Side-chain substitutions in a nanobody against a bacterial helix-turn-helix domain protein

The target was a bacterial helix-turn-helix domain protein: MTEFQQQFSKRLKEIRIASGLSQEEFAEAVGVAPKTVSYWENGHNAISFNKLPVMANALGIPIYKLFVFTDSLTKNSNQDIMEFLSSMTEKERLTVLAVIKAILMLK

The starting nanobody, numbered sequentially along its chain, was: QLQLVESGGGLVQAGGSMRLSCAASRNLNEYRMGWHRQAPGKQRELVAKIIATFTGYADSVKGRFTISRDNTKNTVYLQMNSLKVEDTAVYYCAATDIPELETYWGQGTQVTVSS

Predicted structure:
Amino acid sequence: MTEFQQQFSKRLKEIRIASGLSQEEFAEAVGVAPKTVSYWENGHNAISFNKLPVMANALGIPIYKLFVFTDSLTKNSNQDIMEFLSSMTEKERLTVLAVIKAILMLK
Amino acid sequence: QLQLVESGGGLVQAGGSMRLSCAASRNLNEYRMGWHRQAPGKQRELVAKIIATFTGYADSVKGRFTISRDNTKNTVYLQMNSLKVEDTAVYYCAATDIPELETYWGQGTQVTVSS
């Protein structure tokens, strides 16, 4: 499990808890089994591209804010971005780019 | 900085009704809104919550209390019906900034239910 997968799973859990949704309530809103939400929050399962907009809508936030990890909000964002990118494999960087492009296409 | 101002509290007889209001200084998009209460000598407890399409209630108030929001007025309401003496408490409005993981509180409004 990569650092990015760990950070995203932590962020998703934090956002769900802040929204006040149980795993069951969130699963219902997204159209998945509650076990699937548990897997997402523990980093065990890849999240399909099609689920990201539905997740953001259920959580009441814009989709890009799922990727604003908590530690980056309290630090120099340029340095944090560079450190984050440098810790990834090339395959992981390409995945992040695909998500960014998806966000832009939804606009 | 989000500011929350509660109003509508006061004295009411058991079996009566009361509506609390919580006016926010900003747009409530991306916020989980809630009402909490604290009775003398007890811990503060969640009474009702609202986010997007979901509402939730403590078992002790289900069927009697209703939370709602009017985003055009940046206001959250708590309609309290069939009030009991046990509902006597200071009621606090709470707003959680979901992306920032921060919670803001109002100063509270006293609700006193007499028999």

All structures and effects on binding described here were computed, and none was tested by experiment.

1. Incorporating Ile98Arg, Pro99Tyr and Glu100Trp into the binder's CDR3 loop was predicted to reduce affinity sharply relative to the starting design. Ile98 had rested against target Ile15, Ala18, Ser19 and Ile61. Pro99 had touched target Ile61 and Lys65 and made a backbone hydrogen bond to target Arg11, while Glu100 had no consistent partner. The variant could not be placed reliably. The bulkier residues may have crowded a close fit, but none could be blamed individually. The starting design remained the current lead.

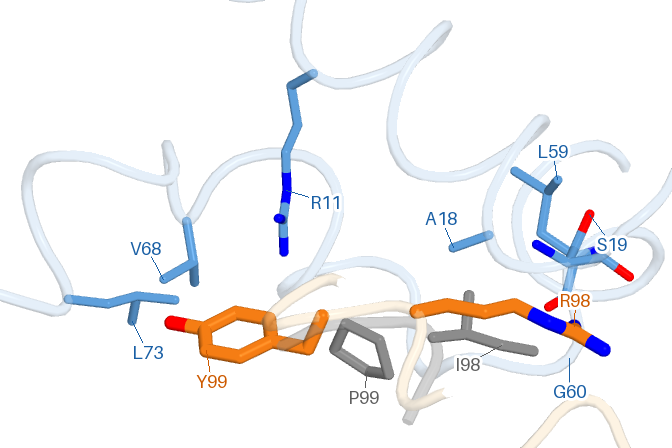
Ile98Arg and Pro99Tyr are overlaid on the earlier pose near target Arg11, Ala18 and Ser19, with old side chains gray, new ones orange and target residues blue. Each close-up shows one of several predicted models, with close polar atoms joined by dashes; some don't hold up in repeat predictions, and the text doesn't count them.

2. In models of the complex, the Pro99Val design bound more favorably than the current lead. Valine kept the backbone hydrogen bond to target Arg11 and the contacts with target Ile61 and Lys65, while binder Ile98 gained a contact with target Leu59. Removing the proline ring may have let the loop settle differently in this sequence background. This design became the current lead.

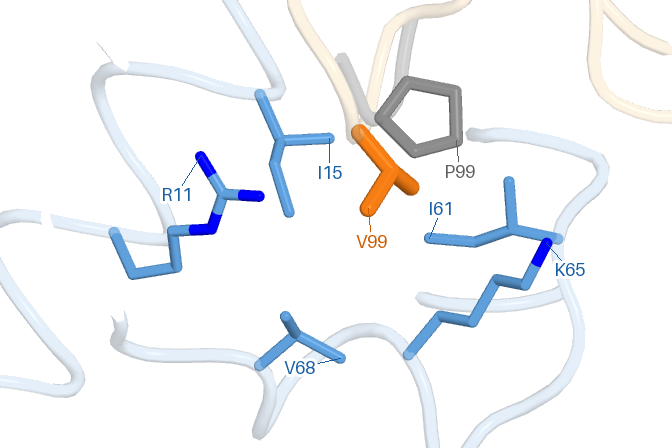
Pro99Val is shown with target Arg11, Ile61 and Lys65.

3. Judged against the current lead, Phe54Tyr in CDR2 conferred little change in predicted binding. Phenylalanine had lain against target Leu21 and Glu25, whereas tyrosine lay against target Leu21 and Ala29. Both offered Leu21 an aromatic ring, which may explain why the added hydroxyl mattered so little. The current lead was unchanged.

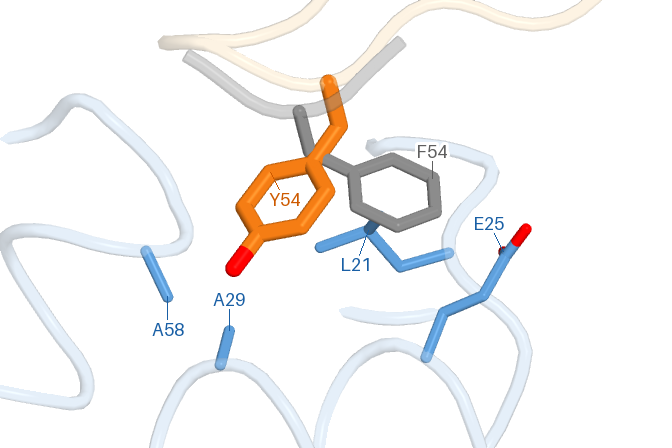
Phe54Tyr is shown with target Leu21, Glu25 and Ala29.

4. With Ile51Val, also in CDR2, modeled binding was essentially unaffected. Isoleucine had reached target Ser19, Leu21 and Leu59. Valine, one carbon smaller, lost the serine but kept both leucines, suggesting that a shorter branched side chain could still serve this hydrophobic patch. The current lead stayed in place.

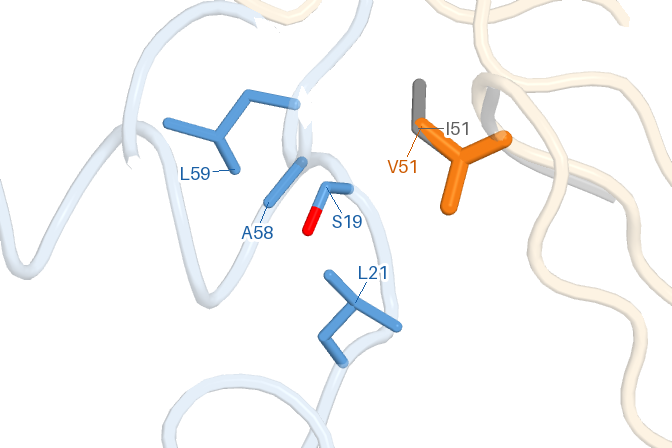
Ile51Val is shown with target Ser19, Leu21 and Leu59.

5. When Arg32Ala, Ile51Val and Phe54Tyr were made together, binding was expected to be far better. In CDR1, Ala32 touched target Ser19, as arginine had. Val51 retained target Ser19, Leu21 and Leu59, and Tyr54 retained target Leu21 and Glu25, so the contacts did not explain the gain. Since both CDR2 substitutions had been neutral alone, relief from a long, charged arginine with no salt-bridge partner was a plausible cause. However, Arg32Ala was never tried alone, so the credit belonged to the combination. All three were carried forward in the current lead.

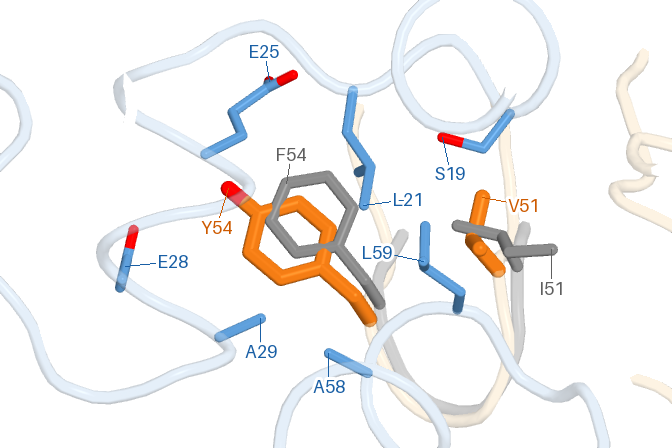
Ile51Val and Phe54Tyr are shown with target Ser19, Leu21, Glu25 and Leu59.

6. Incorporating Ile98Gln was predicted to reduce affinity greatly. Isoleucine had nestled among target Ile15, Ala18, Ser19, Leu59 and Ile61. Glutamine still touched both isoleucines and formed hydrogen bonds to Ser19 and the Leu59 backbone. Elsewhere, binder Val99 lost target Ile61, although Tyr54 gained target Ala29 and Leu101 gained target Glu14 and Ala18. Burying a polar amide means stripping away its water, and the new bonds probably failed to repay that cost in this largely nonpolar site. Ile98 was kept.

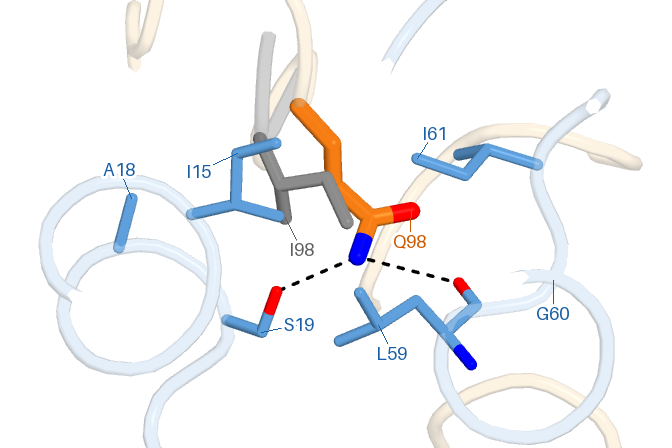
Ile98Gln is shown with target Ile15, Ser19, Leu59 and Ile61.

7. In the models, the Lys49Val design bound far less favorably than the current lead. This CDR2 lysine had formed a salt bridge with target Glu25 and a hydrogen bond to the backbone of target Gly20. No dependable binding arrangement emerged for the variant. A short, uncharged valine side chain can supply neither interaction, which likely accounted for the decline. Lys49 was retained.

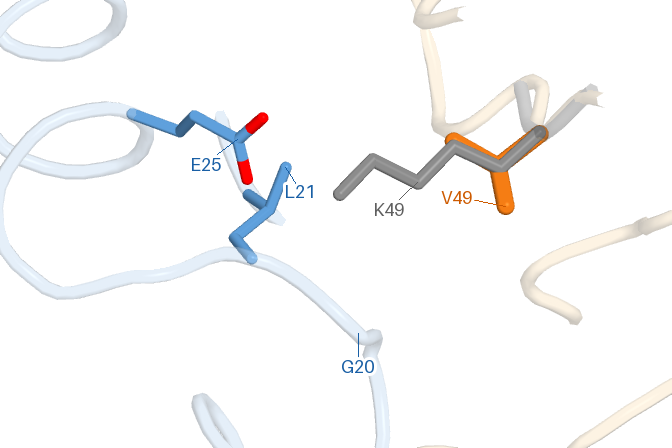
Lys49Val is overlaid on the earlier pose beside target Gly20, Leu21 and Glu25.

8. Judged against the current lead, Val99Trp conferred greatly diminished predicted binding. Valine had sat against target Ile61, Lys65 and Val68, with its backbone hydrogen-bonded to target Arg11. With tryptophan, the binder's position became uncertain. The large double ring may not have fitted where the loop ran so close to the target, and it was not adopted.

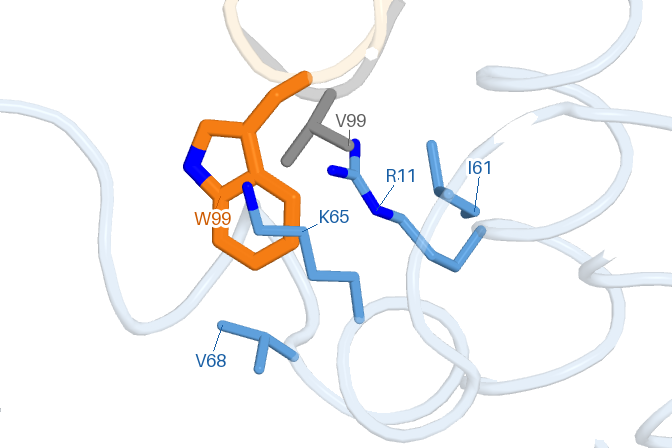
Val99Trp is shown with target Arg11, Ile61, Lys65 and Val68.

9. With Leu101Thr in CDR3, computed binding suffered. Leucine had only grazed target Arg11, Glu14 and Ala18. Threonine settled against Ala18, while binder Val99 lost its contact with target Val68. The smaller, more polar residue may have covered the target helix less well or shifted the loop, so even a lightly engaged position seemed to matter. Leu101 stayed.

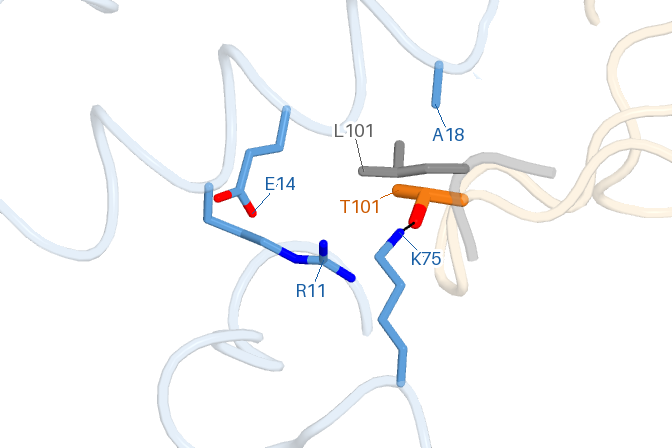
Leu101Thr is shown with target Arg11, Glu14 and Ala18.

10. When Glu30Ala, Val51Met and Leu101Gly were combined, binding was expected to be far poorer. In CDR1, Glu30 had touched target Ile61 and Pro62 and formed a salt bridge with target Lys65; alanine instead made a backbone-to-backbone hydrogen bond with target Gly60. Met51 kept valine's partners, and Gly101 only brushed target Ala18. Binder Thr53 gained target Ala58, but Val99 lost target Ile61 and Val68. A loosened CDR3 would fit the Leu101Thr result, although the three effects could not be separated. None was carried forward.

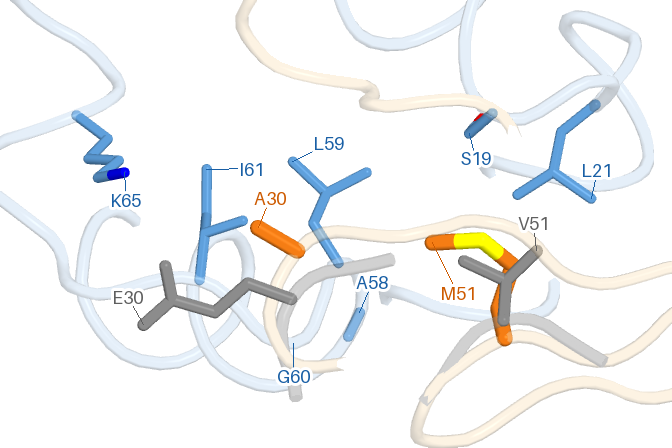
Val51Met and Glu30Ala are shown with target Leu21, Leu59, Gly60 and Lys65.

11. Incorporating Glu30Gly was predicted to leave affinity about the same. Glycine gave up the salt bridge to target Lys65 and the contacts with target Ile61 and Pro62, but its backbone hydrogen-bonded to that of target Gly60. The new bond may have compensated, or the salt bridge may have been worth little, as is common for charges exposed to water. The current lead kept Glu30.

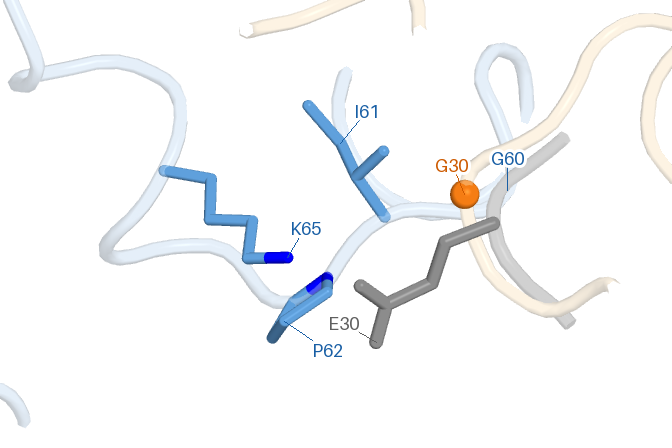
Glu30Gly is shown with target Gly60, Ile61, Pro62 and Lys65.

12. In the models, the design carrying Glu30Asp, Ala32Gln and Val99Tyr bound far less favorably than the current lead. The original residues had contacted target Ser19 and the region around target Ile61 and Lys65, but the new complex was too uncertain to interpret. Tyrosine at binder position 99 echoed the earlier trouble with large rings there, though either accompanying substitution could also have contributed. The design was set aside.

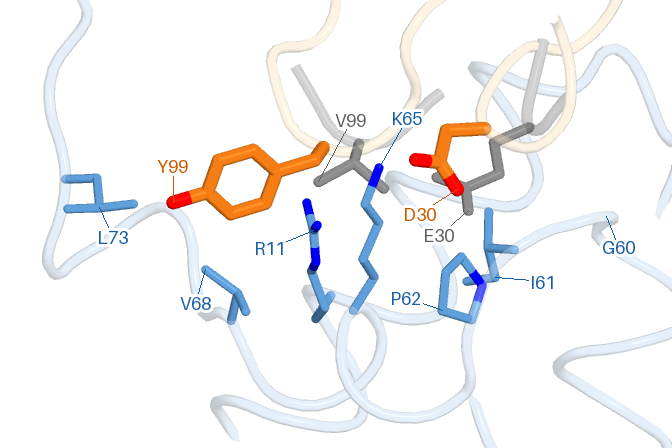
Val99Tyr and Glu30Asp are shown with target Arg11, Ile61, Pro62 and Lys65.

13. Judged against the current lead, Glu30Asp alone conferred diminished predicted binding. Aspartate preserved the salt bridge with target Lys65 and the contact with target Ile61, but no longer reached target Pro62. Glycine had lost that contact without penalty, so the loss alone was an insufficient explanation. Perhaps the shorter acid maintained its salt bridge in a less comfortable geometry. Glu30 remained.

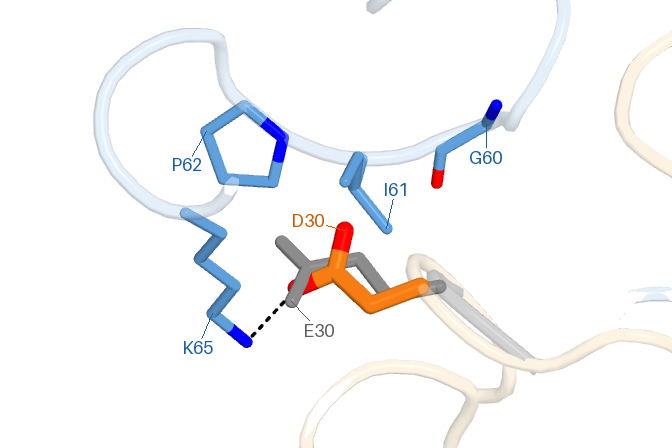
Glu30Asp is shown with target Ile61, Pro62 and Lys65.

14. With Ala32Asp, modeled binding suffered severely. Alanine's methyl group had rested on target Ser19, whereas the aspartate design had no trustworthy placement. A carboxylate is costly to bury without a countercharge, so this spot probably suited a small, neutral residue. That reading also fitted the gain when arginine was replaced in design 5. Ala32 was kept.

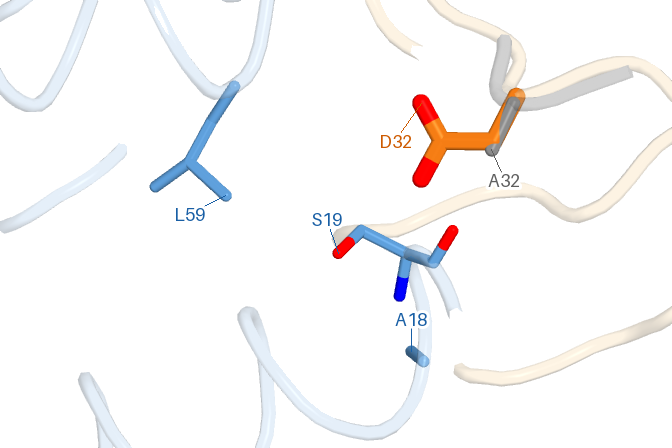
Ala32Asp is overlaid on the earlier pose near target Ala18, Ser19 and Leu59.

15. When Glu30Lys was made, binding was expected to be poorer. The salt bridge and the contacts with target Ile61 and Pro62 disappeared, leaving a positive charge near target Lys65. Repulsion could explain why reversing the charge was costly when removing it with glycine was not. The current lead was unchanged.

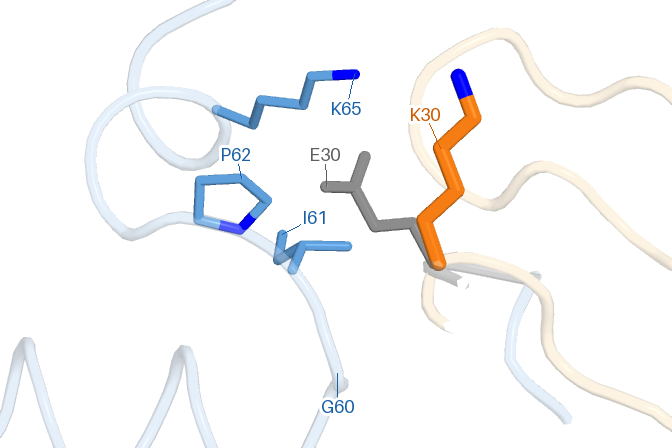
Glu30Lys is shown with target Ile61, Pro62 and Lys65.

16. Incorporating Glu30Tyr, Val51Tyr and Val99Glu was predicted to reduce affinity steeply. Glu30 had paired with target Lys65, Val51 had touched target Ser19, Leu21 and Leu59, and Val99 had met target Ile61, Lys65 and Val68. The replacements yielded no reliable complex. Added bulk at binder position 51 and a charge at 99 were both possible causes, but neither was isolated. The design was dropped.

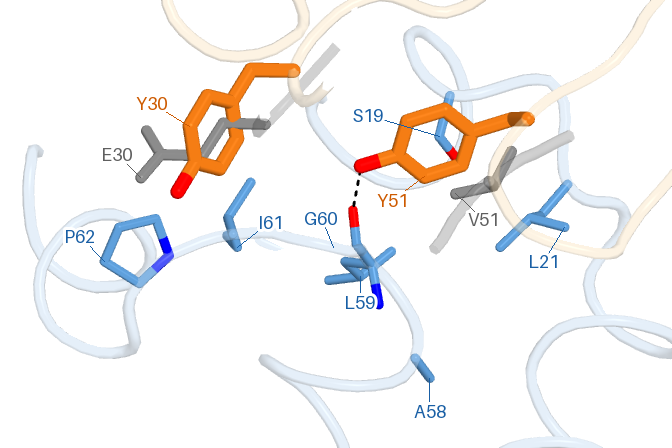
Val51Tyr and Glu30Tyr are shown with target Leu21, Leu59, Ile61 and Pro62.

17. In the models, the Val99Pro design bound more favorably than the current lead. Proline kept the backbone hydrogen bond to target Arg11 and the contacts with target Ile61 and Lys65, but not Val68. Binder Leu101 gained target Glu14 and Ile15, while Ile98 lost target Ala18 and Leu59. This reversed the substitution favored in design 2, so neither residue was universally preferred. The three intervening substitutions may have altered how CDR3 sat, although the contacts did not settle the question. Proline was carried forward.

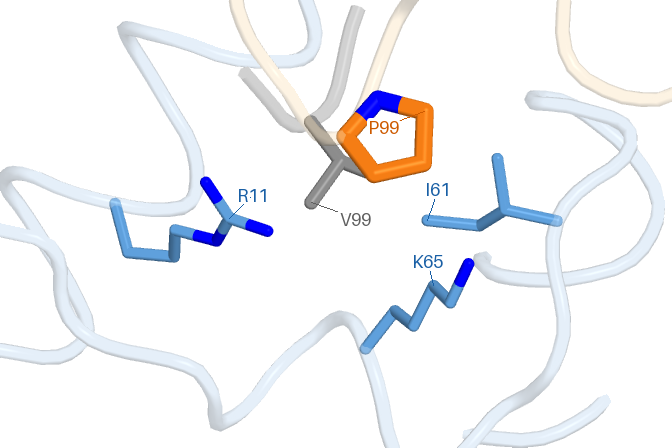
Val99Pro is shown with the old binder overlaid on the new pose, near target Arg11, Ile61 and Lys65.

Design 17 was the best overall, with a confidently modeled interface and far better predicted binding than the start. It differed from the start by Arg32Ala, Ile51Val and Phe54Tyr: QLQLVESGGGLVQAGGSMRLSCAASRNLNEYAMGWHRQAPGKQRELVAKIVATYTGYADSVKGRFTISRDNTKNTVYLQMNSLKVEDTAVYYCAATDIPELETYWGQGTQVTVSS

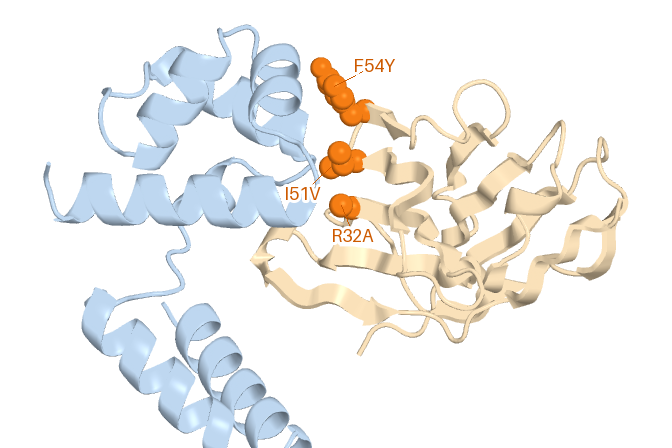
The whole complex is shown with the target pale blue, the binder pale orange and binder side chains Ala32, Val51 and Tyr54 as orange spheres.

The predictions favored a largely nonpolar CDR3 surface. Binder Ile98 lay against target Ile15, Ser19 and Ile61, flanked by Thr96 on target Ala18 and Leu101 on target Glu14 and Ile15. Position 99 suited a compact residue with its backbone bonded to target Arg11, and proline was preferred in the final background.

In CDR2, they favored Lys49 for reaching target Glu25 and Gly20, with valine or isoleucine at 51 and an aromatic ring at 54 covering target Leu21. In CDR1, the best designs had a small, neutral alanine at 32, while position 30 accepted glutamate or glycine.

On the binder, the predictions argued against a charge at 32, aspartate or lysine at 30, loss of Lys49, a polar residue at 98, a large ring at 99 and a smaller residue at 101. Extra hydrogen bonds alone did not ensure better predicted binding; a side chain's size and polarity also had to suit its surroundings.